The target is a DUF433 domain-containing protein from Actinomycetota.

Target sequence: MLPDVAPEPVPLMTDPDGVVRVGSTRVTLDTVVAAFRTGATAEEIAQQYPTLELADIYAVITYYLRHRGEVEEYLRVREREAAEVRAENEARFDPVGIRERLLARRNG

Starting binder sequence: SNFFVEQIKTILQIMIELGLDEAKELYEKFEESNYELDEEQIEEFKALMKEEGFDEEEIDFFFKYYYQQ

Predicted structure:
């Protein structure tokens, strides 16, 4: 008689801001995939990110390898949005502008 | 992450240059913790920004990059 093998969910959770994180940790899918792409093993990733369970790291890598297009599209969108936020942040909070603003408050 | 840390450093350094003692105290705390900011430290920096005239929308946007990392 064959064992009854239930499917296991992938340990990826999307937070309210749309960021996909691993298990119950704050470590992102982005982080694990980036480390894997640079040649890190799951064991090396676990050493770098002690809050991650090794089994979860393997599950995330497996999910990525089976869903490359979807994950890479997610990562591309994340990178574009982060670049837009950074560019606007740098424009709003540039050092010269900040200095002028704070000086103006003091002069009057 | 390094971008956001450098931005915090720059803002604090400008405030110190302009004579804000509160910015100096916060700068020293952040340097000691190597900018591994906990929730209390984030709220301390937000409070400093509010005192210096940044409104809530500006402060929320400033931290948007951080919360998305």
């Amino acid at each position: 008689m064959l064992p009854d093998v239930a499917p296991e969910p992938v340990p990826l959770m999307t937070d309210p801001d749309g960021v996909v994180r691993v298990g119950s940790t704050r470590v992102t899918l982005d982080t694990v995939v980036a480390a894997f792409r640079t040649g890190a093993t799951a064991e090396e990733i676990a050493q770098q990110y002690p809050t991650l369970e090794l089994a979860d790291i393997y599950a995330v890598i497996t999910y990525y390898l089976r869903h490359r297009g979807e994950v890479e599209e997610y990562l591309r969108v994340r990178e574009r949005e982060a670049a837009e936020v950074r560019a606007e942040n740098e424009a709003r909070f540039d050092p010269v502008g900040i200095r002028e603003r704070l000086l103006a408050r003091r002069n009057g | 992450s390094n971008f956001f840390v450098e931005q915090i450093k720059t803002i604090l350094q400008i405030m110190i240059e302009l004579g804000l003692d509160e910015a100096k105290e916060l700068y020293e705390k952040f340097e000691e913790s190597n900018y591994e900011l906990d929730e209390e430290q984030i709220e301390e920096f937000k409070a400093l920004m509010k005192e210096e005239g940044f409104d809530e929308e500006e402060i929320d946007f400033f931290f948007k990059y951080y919360y998305q990392q």

The structures and outcomes described here are predictions from a structural model, and none has been verified by experiment.

Computationally, the first candidate, Glu52Asp/Phe54Leu/Glu58Arg, binds much less favorably than the starting design. Originally, Glu52 in the binder's third helix forms a salt bridge with target Arg106, Phe54 in the following loop rests against target Phe93, Ile98 and Arg101, and Glu58 in the fourth helix pairs with that same Arg101. The mutant cannot be placed reliably on the target. Shrinking the hydrophobic anchor and facing one arginine with another are both plausible causes, but they cannot be separated here.

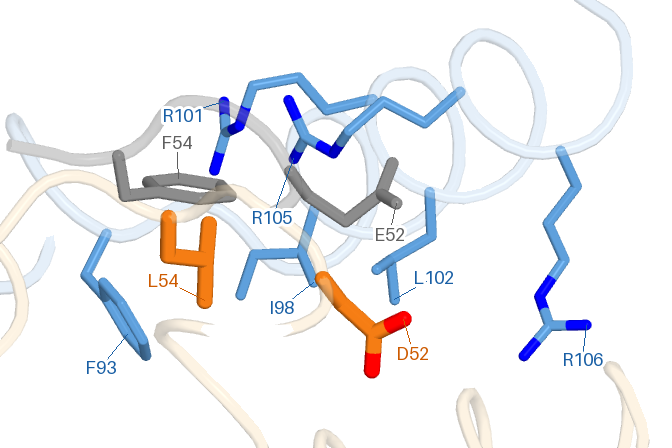
Glu52Asp and Phe54Leu near target Phe93, Ile98, Arg101, Leu102, Arg105 and Arg106, with old side chains in gray, new ones in orange and target residues in blue. In every panel, a dashed line is a polar contact in that particular model; the description keeps to bonds found in a majority of the models.

The thing to know about Phe61Leu/Tyr65Pro is that it strengthens the predicted interaction. Both positions lie in the binder's fourth helix. Leu61 keeps the phenylalanine's contacts with target Glu88 and Arg92 and trades Asn89 for Phe93. Where Tyr65 lay across target Ala82, Val85 and Arg86, the proline touches Val85 and Asn89. Smaller side chains may let this segment settle better, even though binder Glu57 loses its salt bridge to target Arg92. The pair is carried forward as the current lead.

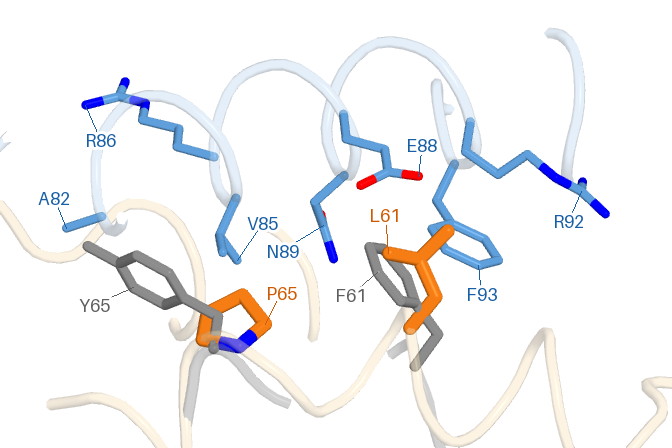
Phe61Leu and Tyr65Pro beside target Ala82, Val85, Arg86, Glu88, Asn89, Arg92 and Phe93.

If Phe62Ala were made in the current lead, binding would probably be about the same. This fourth-helix position still touches target Phe93 as an alanine, but loses a backbone hydrogen bond to target Asn89. Binder Gln7 now packs against both residues, which may compensate for the missing ring. The mutation is not kept.

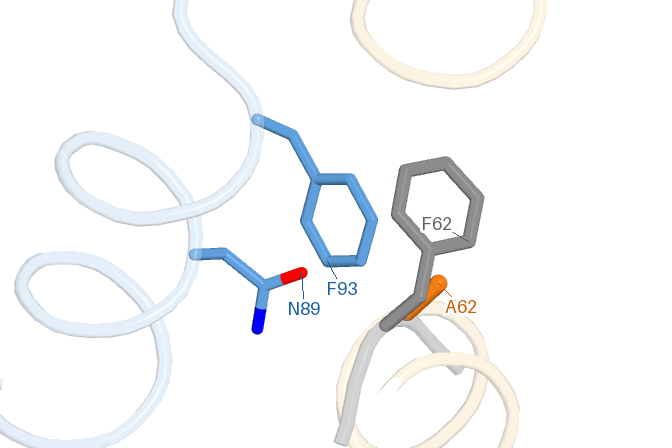
Phe62Ala with target Asn89 and Phe93.

In the model, the candidate carrying Gln13Lys binds comparably to the current lead. Neither side chain at this first-helix position makes a lasting contact with the target, so the added charge presumably has little to act on. Gln13 stays.

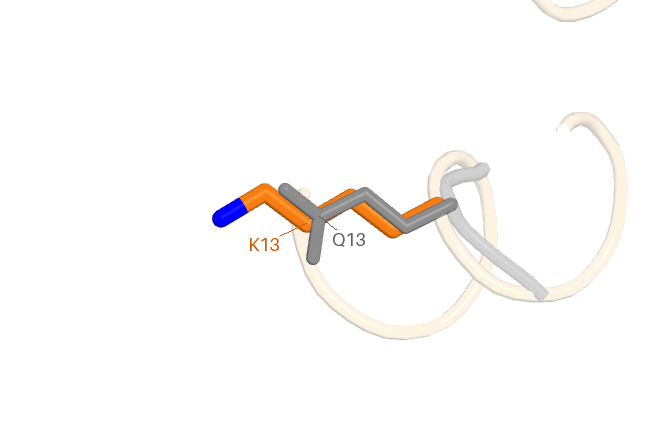
Gln13Lys, with no target residue close enough to be drawn.

Gln68Glu is predicted to weaken the interaction greatly. Near the end of the binder's fourth helix, Gln68 makes a backbone hydrogen bond to target Arg78, whereas the glutamate only grazes Arg78 and Val85. An acid might seem a natural partner for the arginine, but target Asp17 and Glu81 are also nearby and may repel it.

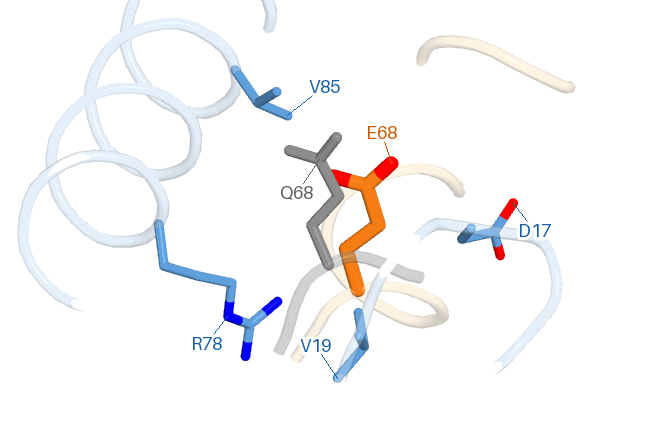
Gln68Glu among target Asp17, Val19, Arg78 and Val85.

With Ile14Val/Phe54Tyr/Pro65Ser, binding would probably be badly compromised. In the first helix, Val14 keeps target Arg99 but exchanges Pro95 for Leu102. Tyr54 holds target Phe93 and Arg101 but loses Ile98, and Ser65 has only a glancing contact with target Val85, against which the proline packed. Each mutation makes a nonpolar contact smaller or more polar, so the cost may be shared.

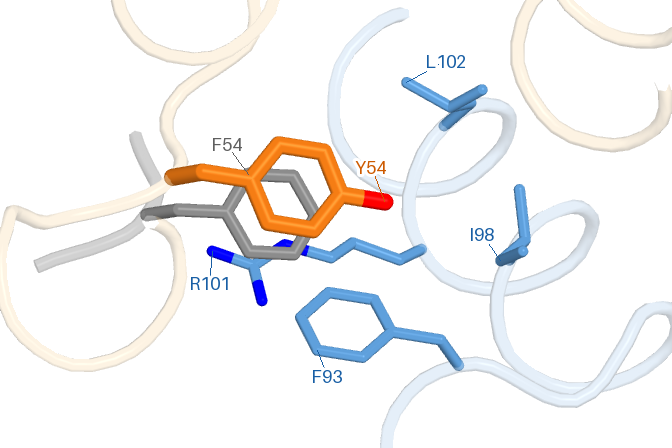
Phe54Tyr near target Phe93, Ile98, Arg101 and Leu102.

Computationally, Glu51Gln/Phe62Ala/Phe63Val binds more favorably than the current lead, and so replaces it. In the third helix, Gln51 retains the glutamate's backbone hydrogen bond to target Arg105. Ala62 behaves as before, touching target Phe93 while binder Gln7 packs against Asn89 and Phe93. Neighboring position 63 has no persistent target contact in either form. Since Phe62Ala alone was neutral, the gain probably involves the other mutations, though the contacts do not show how.

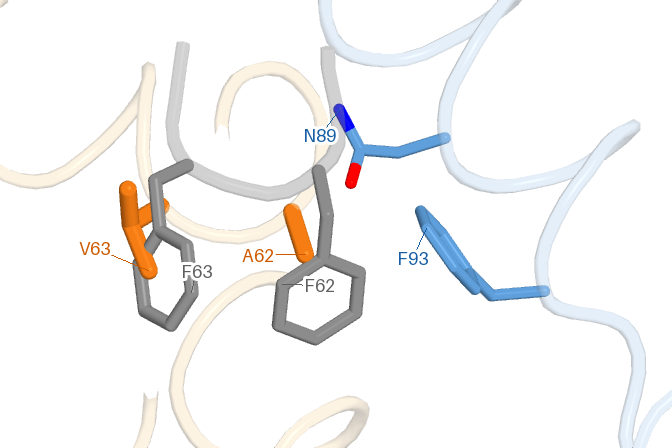
Phe62Ala and Phe63Val with target Asn89 and Phe93.

The point about Glu17Lys/Leu18Tyr is that it weakens the modelled interaction. In the binder's first helix, Glu17 forms a salt bridge with target Arg99, and the lysine puts a like charge there instead. Leu18 packs against target Leu102 and Leu103 and makes a backbone hydrogen bond to Arg106; the tyrosine gives all this up to lie against Arg99. Repulsion, lost leucine packing or both could be responsible.

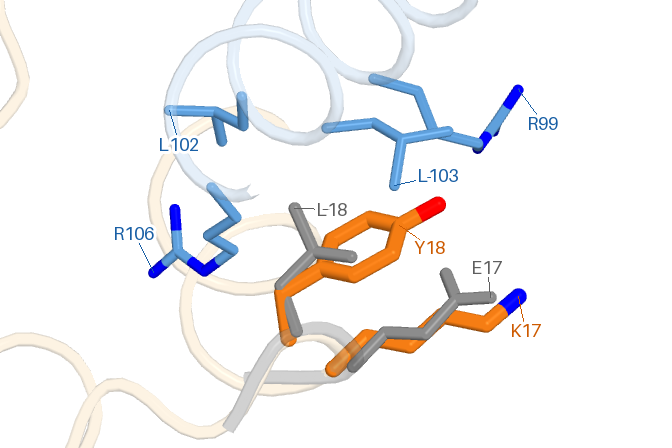
Glu17Lys and Leu18Tyr facing target Arg99, Leu102, Leu103 and Arg106.

If Phe3Tyr/Gln68Asn were introduced, binding would probably be little changed. At the start of the first helix, Tyr3 packs against target Arg86 and Asn89 just as the phenylalanine does. Asn68 loses touch with target Val85 but preserves the backbone hydrogen bond to Arg78. These conservative exchanges appear tolerated, and neither is adopted.

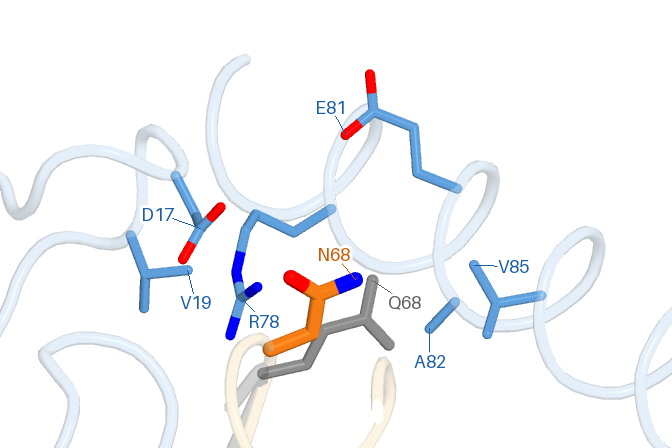
Gln68Asn surrounded by target Asp17, Val19, Arg78, Glu81, Ala82 and Val85.

The candidate carrying Glu52Ala is computed to bind about as well as the current lead, which stands. Glu52 offers target Arg105 a salt bridge and a backbone hydrogen bond, while the alanine just brushes Leu102 and Arg105. Binder Gly53 picks up a backbone hydrogen bond to that arginine, which may help explain why the charge is dispensable.

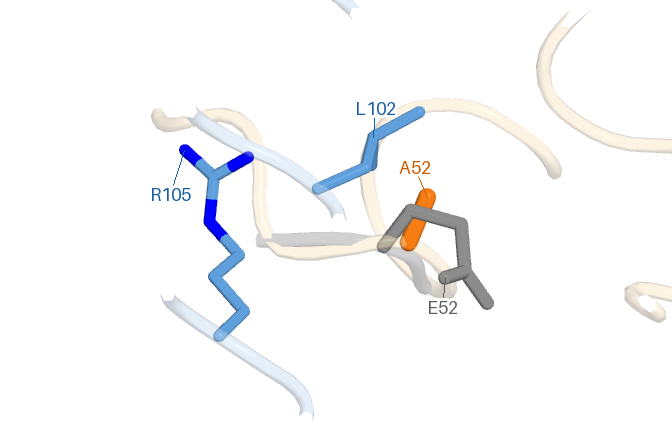
Glu52Ala next to target Leu102 and Arg105.

Glu58Tyr weakens the predicted interaction. The glutamate bridges target Arg92 and Arg101; the tyrosine packs against both and against Phe93, and hydrogen-bonds to the Arg92 backbone. However, binder Met49 and Phe54 lose target Phe93, and binder Gly53 loses its backbone hydrogen bond to Arg101. The new ring seems to gain its contacts by crowding its neighbors out of theirs.

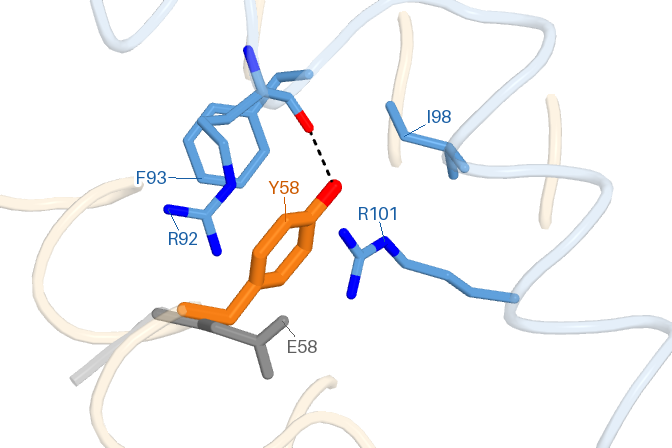
Glu58Tyr among target Arg92, Phe93, Ile98 and Arg101.

Were Glu17Gln made, binding would probably be essentially untouched. The salt bridge to target Arg99 becomes a hydrogen bond, suggesting that a neutral polar partner serves this arginine well enough. The current lead keeps Glu17.

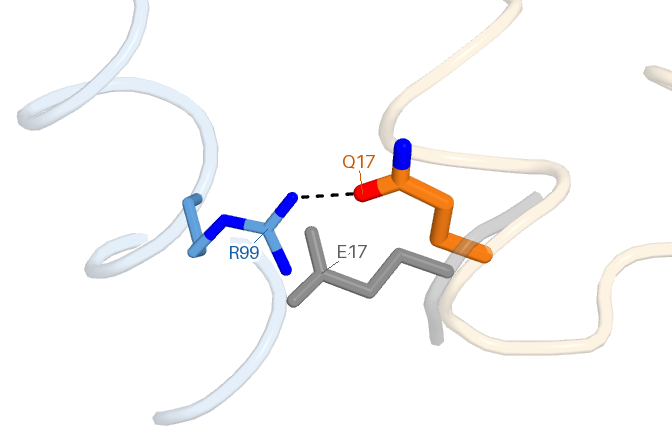
Glu17Gln opposite target Arg99.

Computationally, the candidate with Phe3Leu binds far less favorably than the current lead. Leucine still reaches target Arg86 but no longer Asn89. Given that tyrosine kept both contacts, the site seems to need a broad aromatic face to span the two residues.

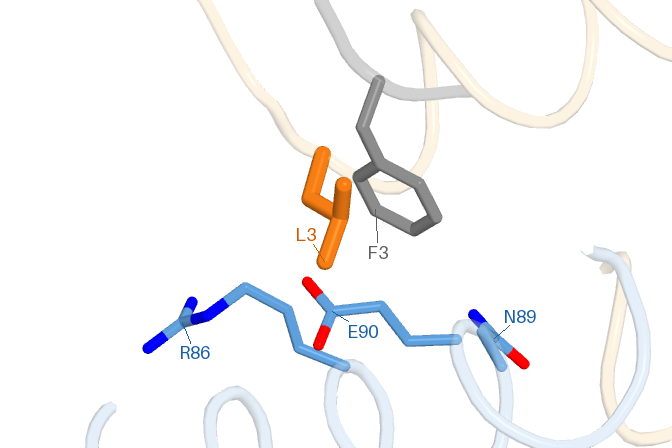
Phe3Leu beside target Arg86, Asn89 and Glu90.

What matters about Leu61Phe/Pro65Tyr/Tyr66Pro is that it sharply weakens the predicted interaction. In the current lead, Leu61 sits among target Glu88, Asn89, Arg92 and Phe93, Pro65 rests on Val85, and Tyr66 packs against Arg26 and makes a backbone hydrogen bond to it. The mutant has no dependable bound arrangement. It restores the two bulky starting residues and moves the proline one position along, and either change could upset the fourth helix.

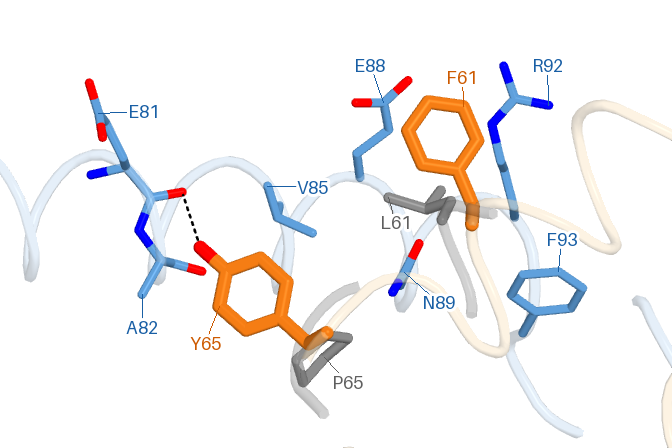
Leu61Phe and Pro65Tyr with target Glu81, Ala82, Val85, Glu88, Asn89, Arg92 and Phe93.

With Glu52Thr/Glu58Asn, binding would probably stay much as it is. Thr52, like the alanine before it, only skims target Leu102 and Arg105. Asn58 gives up both salt bridges but hydrogen-bonds to target Arg92 and packs against Arg92 and Phe93. A compact polar residue apparently suffices here, which points to bulk as the tyrosine's problem. The pair is not carried forward.

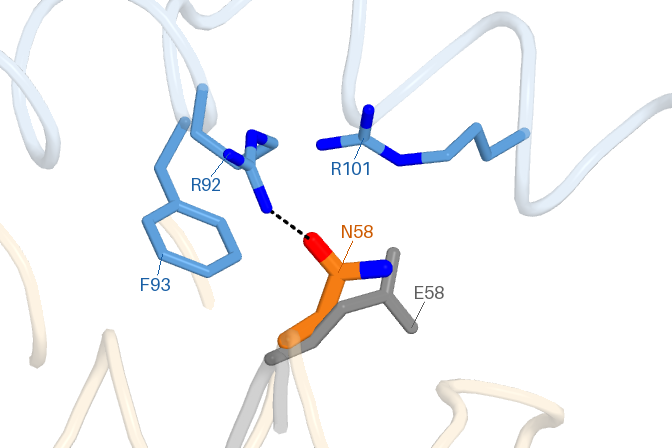
Glu58Asn near target Arg92, Phe93 and Arg101.

In the model, Thr10Lys/Glu58Ala/Pro65Gln binds much less favorably than the current lead, and no credible complex emerges. The mutations replace the first-helix threonine that touches target Pro95, the glutamate that pairs with Arg92 and Arg101, and the proline on Val85. A lysine may be unwelcome on this arginine-rich surface, and alanine cannot hydrogen-bond as Asn58 did, but no single culprit can be identified.

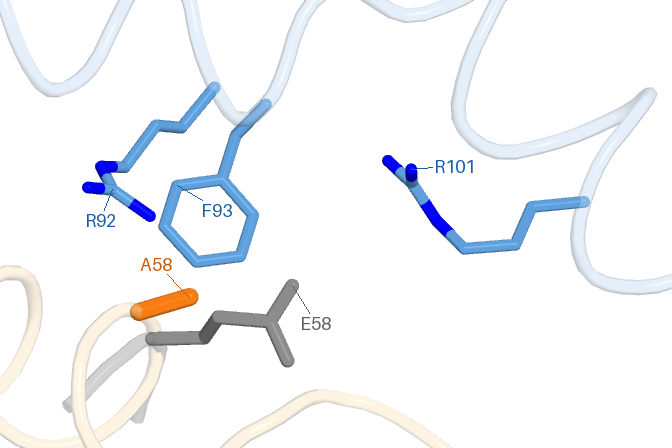
Glu58Ala with target Arg92, Phe93 and Arg101.

The thing to know about Gln68Leu is that it strengthens the computed interaction. Leucine preserves the backbone hydrogen bond to target Arg78 and the contact with Val85, and adds packing against Glu81. A nonpolar side chain probably suits the valine and the aliphatic stem of the glutamate, without bringing charge near the target's acids. This candidate becomes the current lead.

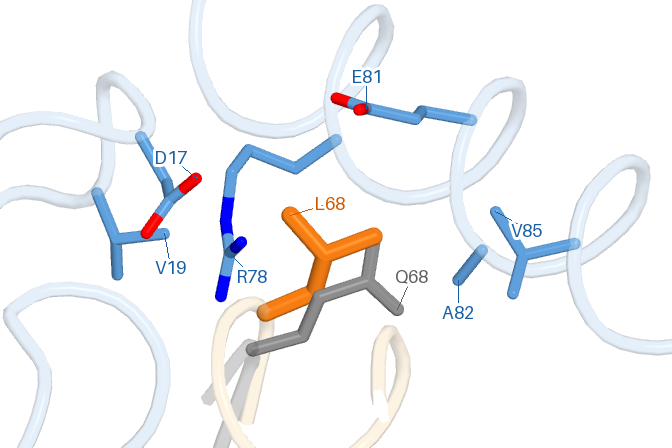
Gln68Leu among target Asp17, Val19, Arg78, Glu81, Ala82 and Val85.

If Gln7Asn/Glu52Asp/Ala62Lys were made, binding would probably be compromised. In the first helix, the shorter Asn7 still hydrogen-bonds to target Asn89 but no longer packs against it or Phe93. Asp52 maintains the glutamate's bonds to target Arg105 and Arg106, and Lys62 still touches Phe93. Position 52 has been forgiving, so the lost reach at 7 or the positive charge at 62 is the likelier cause.

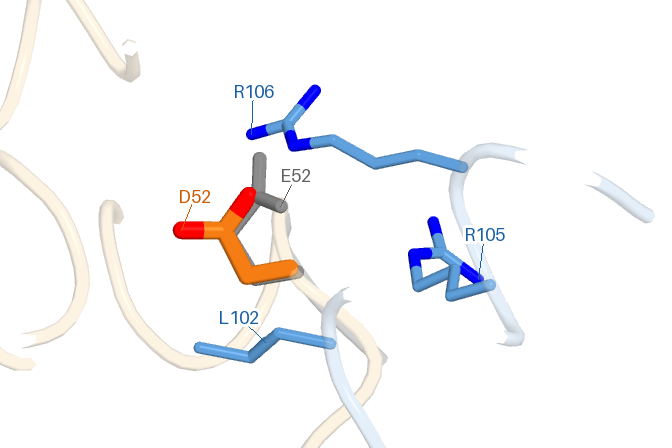
Glu52Asp beside target Leu102, Arg105 and Arg106.

Computationally, the candidate carrying Gln7Glu binds far less favorably than the current lead. Glutamate keeps the hydrogen bond and packing with target Asn89 but loses Phe93, and binder Phe54 also loses target Ile98. The two side chains are nearly the same size, so the likely problem is a charge placed at the edge of a hydrophobic patch.

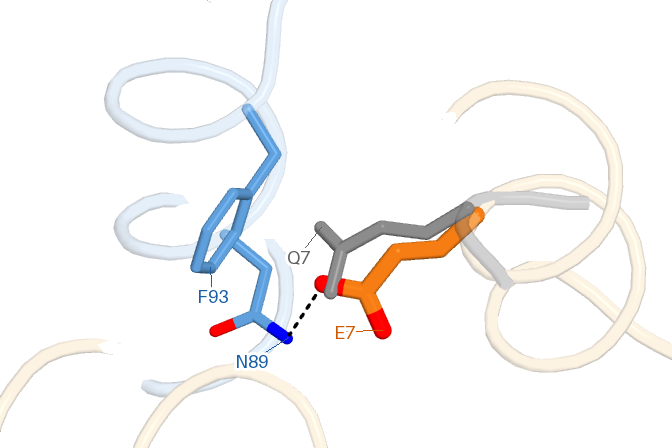
Gln7Glu with target Asn89 and Phe93.

The best design overall is therefore Glu51Gln/Phe61Leu/Phe62Ala/Phe63Val/Tyr65Pro/Gln68Leu, which has a confidently modelled interface and is predicted to bind far better than the starting design.

Final binder sequence: SNFFVEQIKTILQIMIELGLDEAKELYEKFEESNYELDEEQIEEFKALMKQEGFDEEEIDLAVKPYYLQ

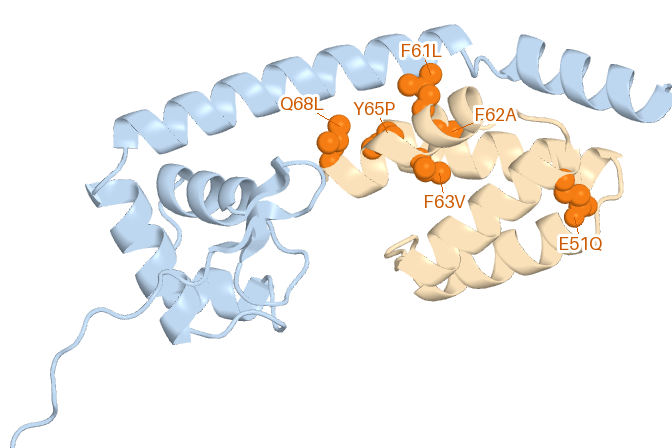
The whole final complex, with the target in pale blue, the binder in pale orange and side chains that differ from the start as orange spheres.

The predictions favor a binder that covers the target's hydrophobic residues from Val85 to Leu103 while accommodating the arginines around them. In the binder's first helix, they favor an aromatic ring at 3 across target Arg86 and Asn89, and a neutral glutamine at 7 reaching Asn89 and Phe93. Binder Ile14, Met15, Leu18 and Phe54 together cover target Phe93, Pro95, Ile98, Leu102 and Leu103, although none was varied alone. In the fourth helix, the preferred arrangement is Leu61 with Pro65, followed by a leucine at 68 against target Glu81 and Val85.

The salt bridges appear more negotiable: binder positions 17 and 58 accept an acid or an amide, and 52 tolerates even alanine. The predictions argue against acids at 7 and 68, leucine at 3 and a bulky ring at 58. Less certainly, because such changes came only in combinations, they also disfavor polar replacements for Pro65 and new positive charges facing the target's arginines.